The target is a DUF559 domain-containing protein from Archaea, shown here as what may be a single domain: MSWPNHLTKLSNESYKHFVAKAILFWILRDMKHDVSSEWKVPNGYVDLCDKTTRTLYEIEFHVSKSYRNRKIEQYRMPGYEIIIVDCTRLPSNVEEIRKYLEQFVVPD

The starting binder is a nanobody (VHH) of 120 residues: QVQLQESGGGLVQAGGSLRLSCAASGSVDSIFSMGWYRQAPGKQRELLASINRDGYTNYADSVKDRFTISRDNAKNTVYLQINSLKPEDTAVYYCNSLLRENNVVDPDYWGQGTQVTVSS

The site includes a target strand, E81 to D86, with acidic ends and a hydrophobic middle. It also takes in helical residues around R68, a helix spanning E95 to F104, and the loop from V105 to P107. Numbering runs sequentially along each chain, without an antibody scheme, and every edit is to the binder. All structures and outcomes here are computed, and no binding has been measured. Each step is compared with the working design, meaning the best one so far, and the first of these has no reliable modelled placement on the target.

Step 1 makes N102K in CDR3, and predicted affinity falls. Neither version settles convincingly on the target, so no contact explains the cost of adding a positive charge.

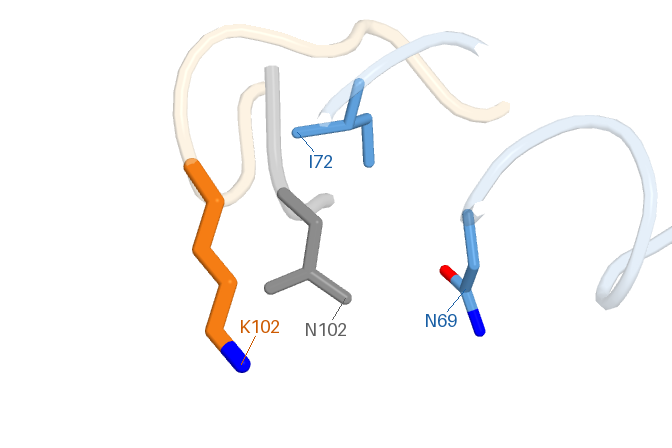
N102K near target N69 and I72, with the old side chain gray, the new one orange and target residues blue. In every panel, a dashed line is a polar contact in that particular model; the text goes by what most predictions agree on, which may be fewer bonds.

Step 2 combines S50G + N103H + D108P, which lowers predicted affinity. Glycine generally loosens a backbone and proline restricts it, but the placement remains uncertain and the effects of the edits cannot be separated.

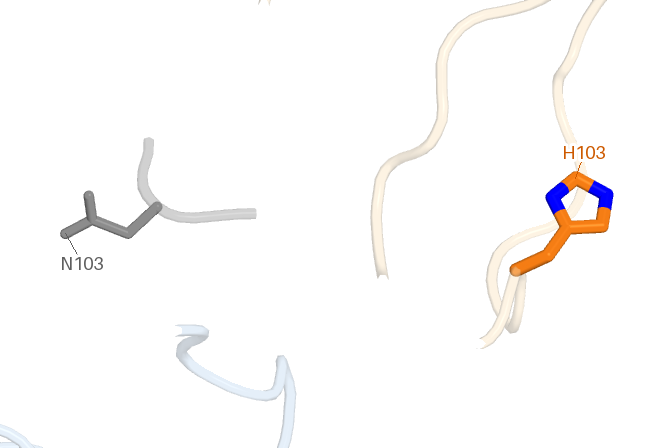
N103H, with the old binder laid onto the new pose and no target residue near enough to draw.

With S50L + R100Y + D106E in step 3, predicted affinity falls. These edits add hydrophobic bulk to CDR2, remove a positive charge from CDR3 and lengthen one of its acids, without producing an interface reliable enough to interpret.

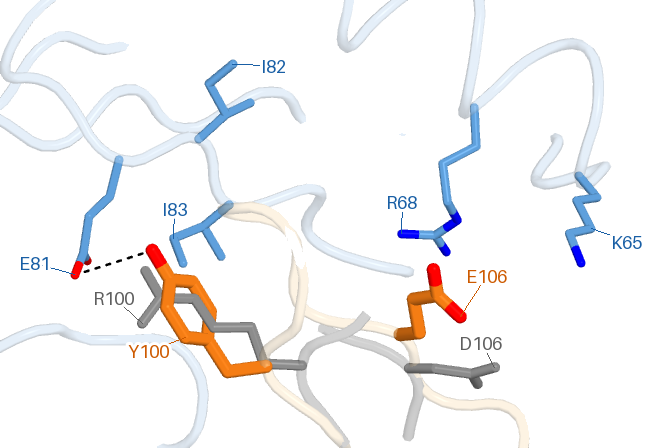
R100Y + D106E with target K65, R68 and E81 to I83.

Step 4 tries N96D, and predicted affinity drops. An amide becomes an acid of similar size at the base of CDR3, and the binder still lacks a dependable position.

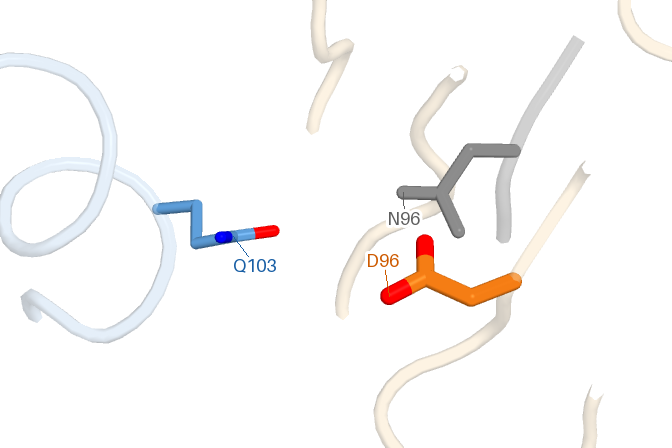
N96D beside target Q103.

E101P, in step 5, brings a fall in predicted affinity. Proline removes a charge and a backbone hydrogen-bond donor from CDR3, but the structure is too uncertain to show whether either matters. The starting sequence remains the working design.

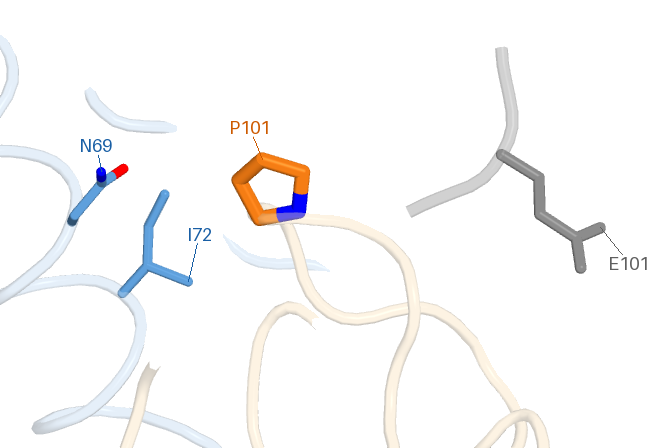
E101P near target N69 and I72, with the old binder laid onto the new pose.

Step 6 makes N103D, and predicted affinity rises sharply. The binder now has a well-defined placement, in which its D103 forms a backbone-to-backbone hydrogen bond with target I82. This is how a loop can pair with the exposed edge of a strand. Asparagine has the same backbone atoms, however, so the bond alone does not explain the advantage of aspartate. N103D is carried forward.

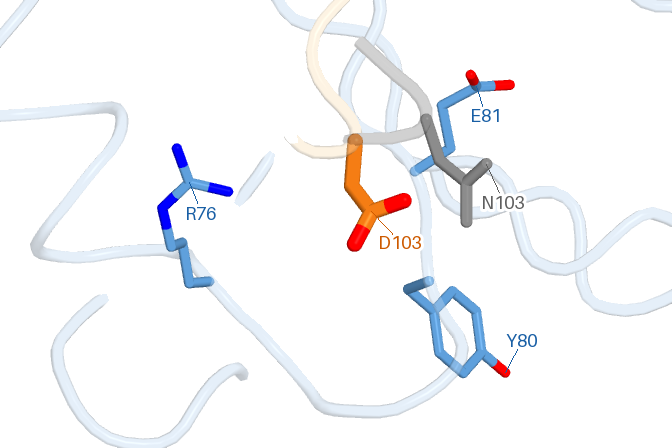
N103D with target R76, Y80 and E81, the old binder overlaid on the new pose.

Step 7 introduces E101V, and predicted affinity rises. Neither side chain keeps a consistent contact with the target, so the benefit may be indirect. Valine favors an extended backbone, which could suit strand pairing, and the edit removes a negative charge from a loop approaching a partly acidic strand. E101V joins the working design.

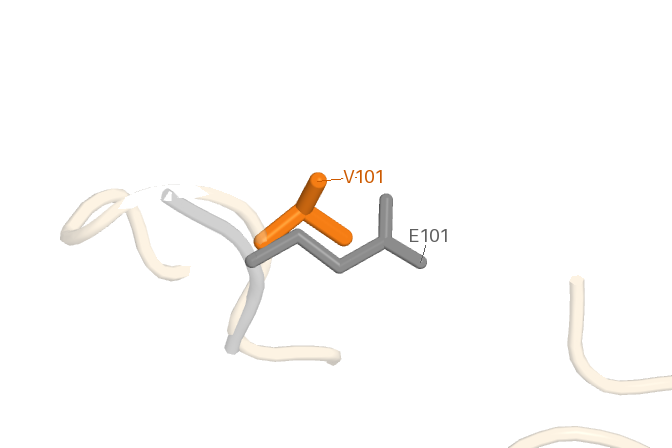
E101V, with no target residue near enough to draw.

D106S, in step 8, leaves predicted affinity about level. Binder D106 forms a salt bridge with target R68, whereas serine only grazes target R68 and I84. A close approach between two acids, binder D108 and target D86, also disappears, so the lost attraction and the relieved repulsion may cancel. The edit is not kept.

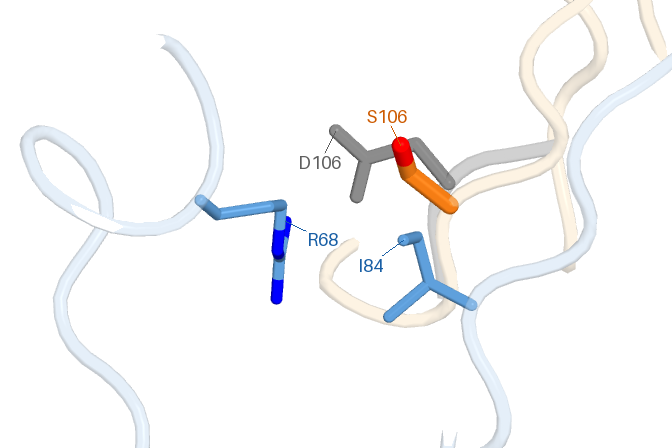
D106S beside target R68 and I84.

Step 9 makes D54Y in CDR2, and predicted affinity falls steeply. The aspartate only brushes target P107, while tyrosine lies against target V106 and P107 and hydrogen-bonds to target E81. The binder also shifts: its F32 moves from target V106 to I83, its L47 engages target K99, and its Y37 leaves target R89 and Y100. A residue can therefore gain contacts while the design as a whole fares worse.

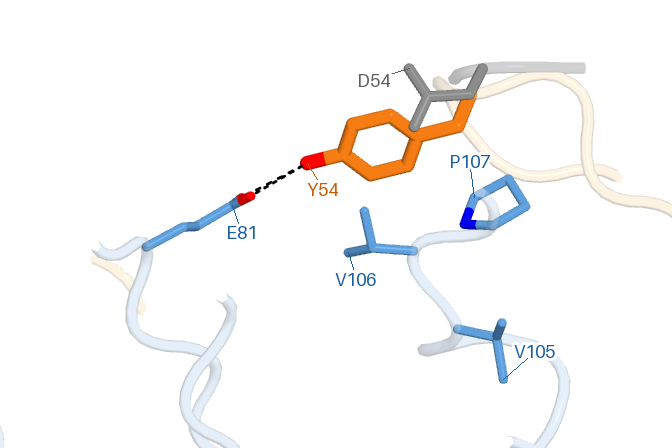
D54Y with target E81 and V105 to P107, the old binder laid onto the new pose.

With F32W in step 10, predicted affinity drops sharply. This CDR1 phenylalanine rests against target F104 and V106, and with tryptophan the binder can no longer be placed reliably. The hydrophobic patch may have too little room for the larger ring system.

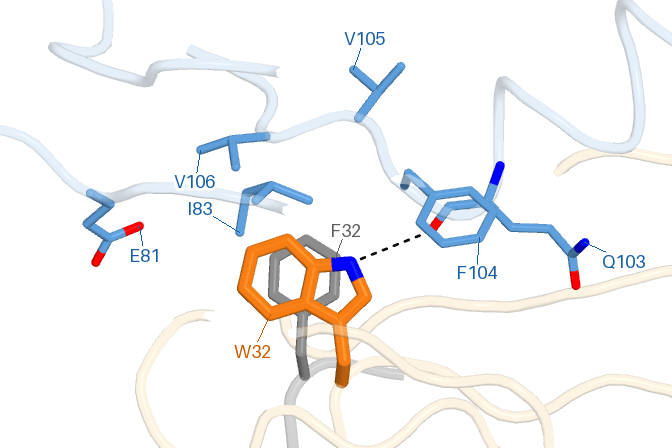
F32W among target E81, I83 and Q103 to V106.

Step 11 combines Y59M + L98N + D106E, giving a large fall in predicted affinity. Beforehand, binder Y59 just reaches target K99, binder L98 nestles against target Q103 and F104, and binder D106 pairs with target R68. Afterward the arrangement is uncertain. Putting a polar amide in place of leucine beside an aromatic ring is a plausible cost, but no edit is isolated here.

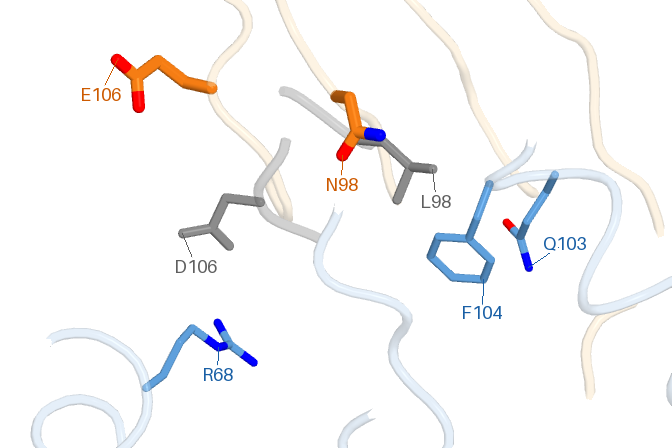
L98N + D106E with target R68, Q103 and F104, the variant laid onto the earlier pose.

Step 12 tries D103G, and predicted affinity falls a long way. Glycine keeps the backbone bond to target I82. Elsewhere, binder S50 and N58 gain contacts with target Q103 and E102 respectively, binder Y37 loses target R89, and binder K64 moves away from the like-charged target K99. These mixed changes offer no clear cause, though glycine's flexibility may make the paired conformation harder to hold.

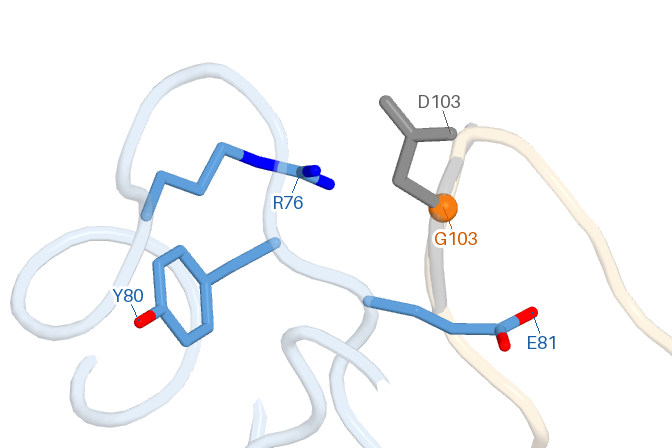
D103G near target R76, Y80 and E81.

R100H + V105W + D106E, in step 13, lowers predicted affinity greatly. In the working design, binder R100 lies along target E81 and forms a salt bridge with it. Binder V105 bonds through its backbone to target I82 and I84 and rests on I83, while binder D106 pairs with target R68. The variant has no dependable placement, and a lost charge, added bulk or a longer acid could each contribute.

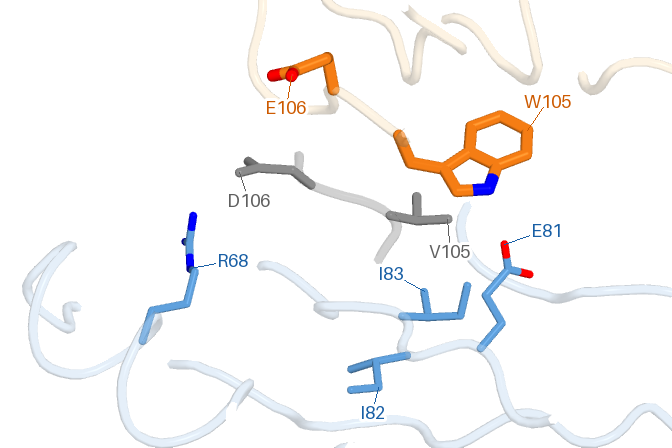
V105W + D106E with target R68 and E81 to I83, the variant laid onto the earlier pose.

Step 14 makes R100N alone, and predicted affinity falls sharply. Asparagine has neither the reach nor the charge that arginine brings to target E81, and the binder loses its defined position. This single edit suggests that the arginine anchors CDR3 at one end of the strand.

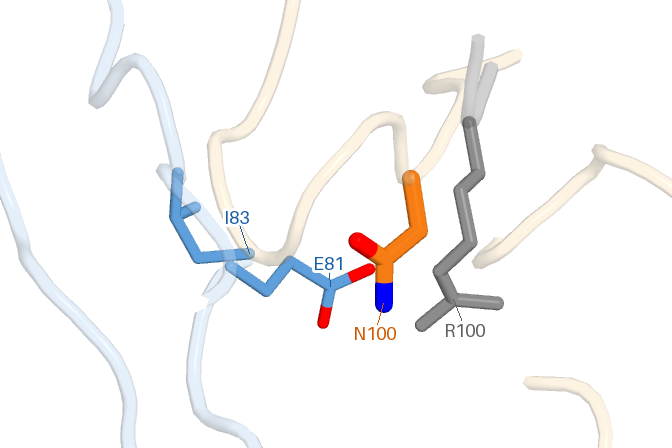
R100N with target E81 and I83, the variant overlaid on the earlier pose.

Step 15 applies D103N, and predicted affinity drops steeply. The backbone bond to target I82 survives. As with glycine, binder Y37 parts from target R89, and binder K64 from target K99. Asparagine is close to aspartate in size, so flexibility cannot account for both results. The negative charge may matter in this pose, although no salt bridge appears to confirm it.

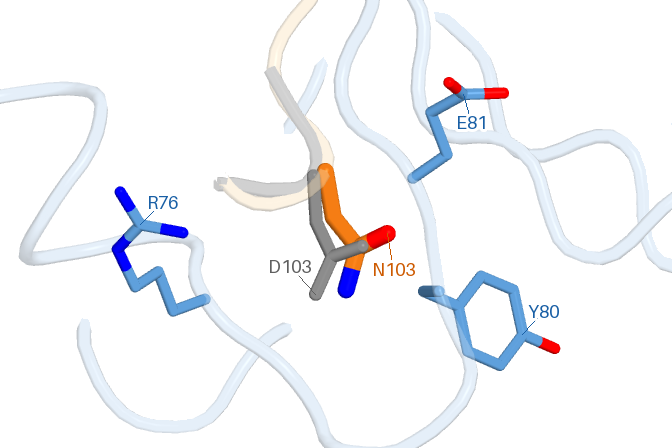
D103N near target R76, Y80 and E81.

Step 16 combines S33A + L99Q + D106S, and predicted affinity rises. Binder position 33 only skims target Q103 before and after. Binder L99 has no lasting contact, but its replacement, Q99, makes a backbone hydrogen bond with target R68. Binder position 106 gives up its salt bridge to that arginine, and the serine instead sits against target D86 and hydrogen-bonds to it. A hydroxyl suits this acidic neighbor, which would tend to repel an aspartate.

The pose shifts as well: binder F32 trades target V106 for I83, binder L47 gains packing and a backbone hydrogen bond at target K99, and binder Y37 leaves target R89 and Y100. The same exchanges accompany the loss in step 9, so they do not explain the gain by themselves. D106S alone is neutral in step 8, and the credit stays with the combination. All three edits enter the working design.

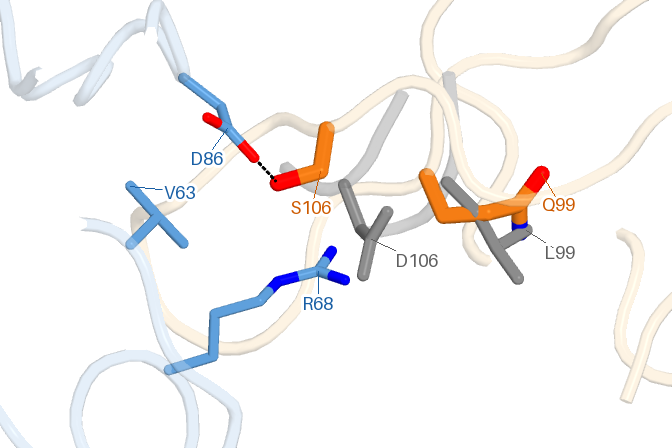
L99Q + D106S with target V63, R68 and D86, the old binder laid onto the new pose.

Y59D, in step 17, brings a large drop in predicted affinity. The CDR2 tyrosine makes only glancing contact with target R98, and aspartate makes none that persists. Binder D61 gains a salt bridge to target R98, but binder L47 loses its backbone bond to target K99, and binder D54 and V101 come away from target P107 and R68 respectively. The ring may support the binder's own surface, which would explain effects so far from the edit.

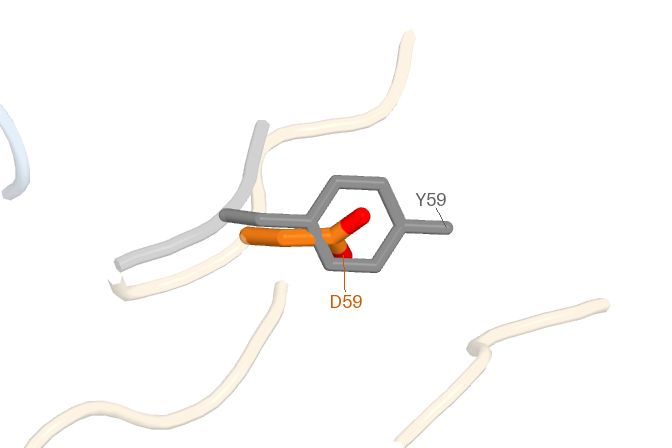
Y59D, with no target residue close enough to show.

Step 18 makes D103Y, and predicted affinity is essentially unchanged. In the shifted pose, binder D103 lies against target I82 and I84, and its backbone partner is now I84. Tyrosine preserves all of this and also reaches target I72, while binder N102 and V104 gain contacts with target R68. The charge seems dispensable in this arrangement, or the new packing makes up for it. The working design keeps aspartate.

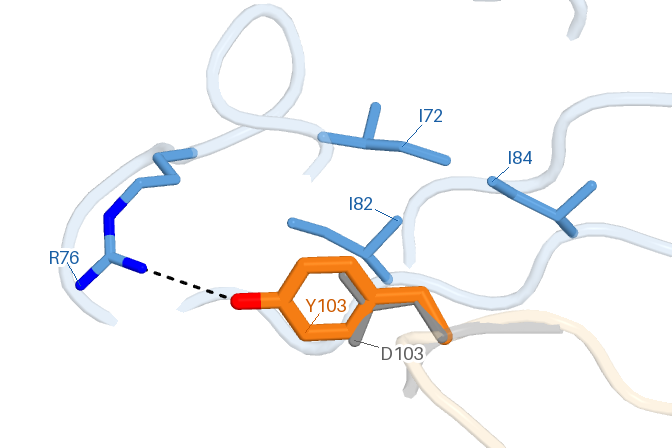
D103Y among target I72, R76, I82 and I84.

Step 19 tries S50F, and predicted affinity falls sharply. Binder S50 fits against target Q103, and phenylalanine extends that contact to target E102. Meanwhile, binder L47 loses its backbone bond to target K99, and binder Y56 leaves target M31 and V105. The ring probably props CDR2 away from the surface, at the expense of its neighbors.

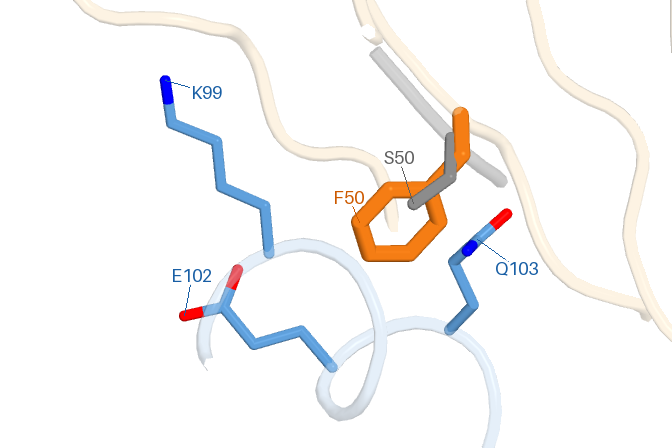
S50F beside target K99, E102 and Q103.

The best design overall carries S33A + L99Q + E101V + N103D + D106S, with a confidently modelled interface and predicted affinity far above that of the start: QVQLQESGGGLVQAGGSLRLSCAASGSVDSIFAMGWYRQAPGKQRELLASINRDGYTNYADSVKDRFTISRDNAKNTVYLQINSLKPEDTAVYYCNSLQRVNDVVSPDYWGQGTQVTVSS

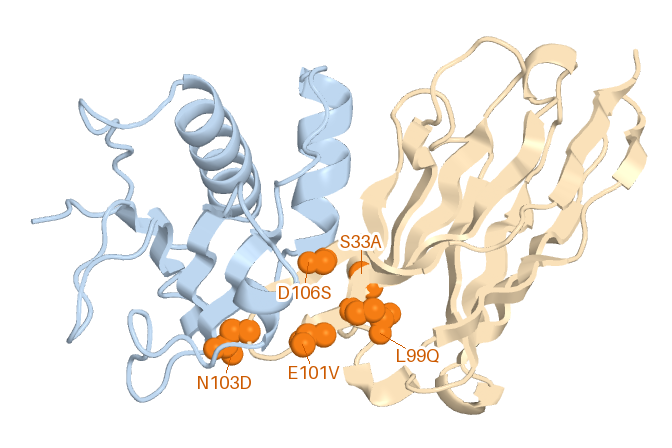
The final complex, with the target pale blue, the binder pale orange and side chains that differ from the start as orange spheres.

Against this target, the predictions favor a CDR3 that runs along the strand, with the backbones of binder D103 and V105 bonded to the stretch from target I84 to D86. At one end they favor a long, positive side chain, binder R100, facing target E81. At the other they favor a small hydroxyl, binder S106, facing target D86, when it comes with binder A33 and Q99. Binder V101 and V104 supply compact hydrophobic packing around target R68, which also pairs with the acidic binder D108. At binder position 103, aspartate does much better than asparagine or glycine in the earlier pose, and tyrosine matches it in the final one.

Along the target's helix and following loop, the modelled interface rests on hydrophobic and aromatic side chains: binder F32 on target I83 and F104, binder L98 on target Q103 and F104, binder L47 on target K99 and Q103, and binder Y56 on target M31, V105 and P107. Within the binder, the predictions favor keeping position 50 small and position 59 a tyrosine. They argue against tryptophan at 32, tyrosine at 54 and a short neutral residue at 100, and more generally against bulk that gains a local contact while pulling its neighbors off the target.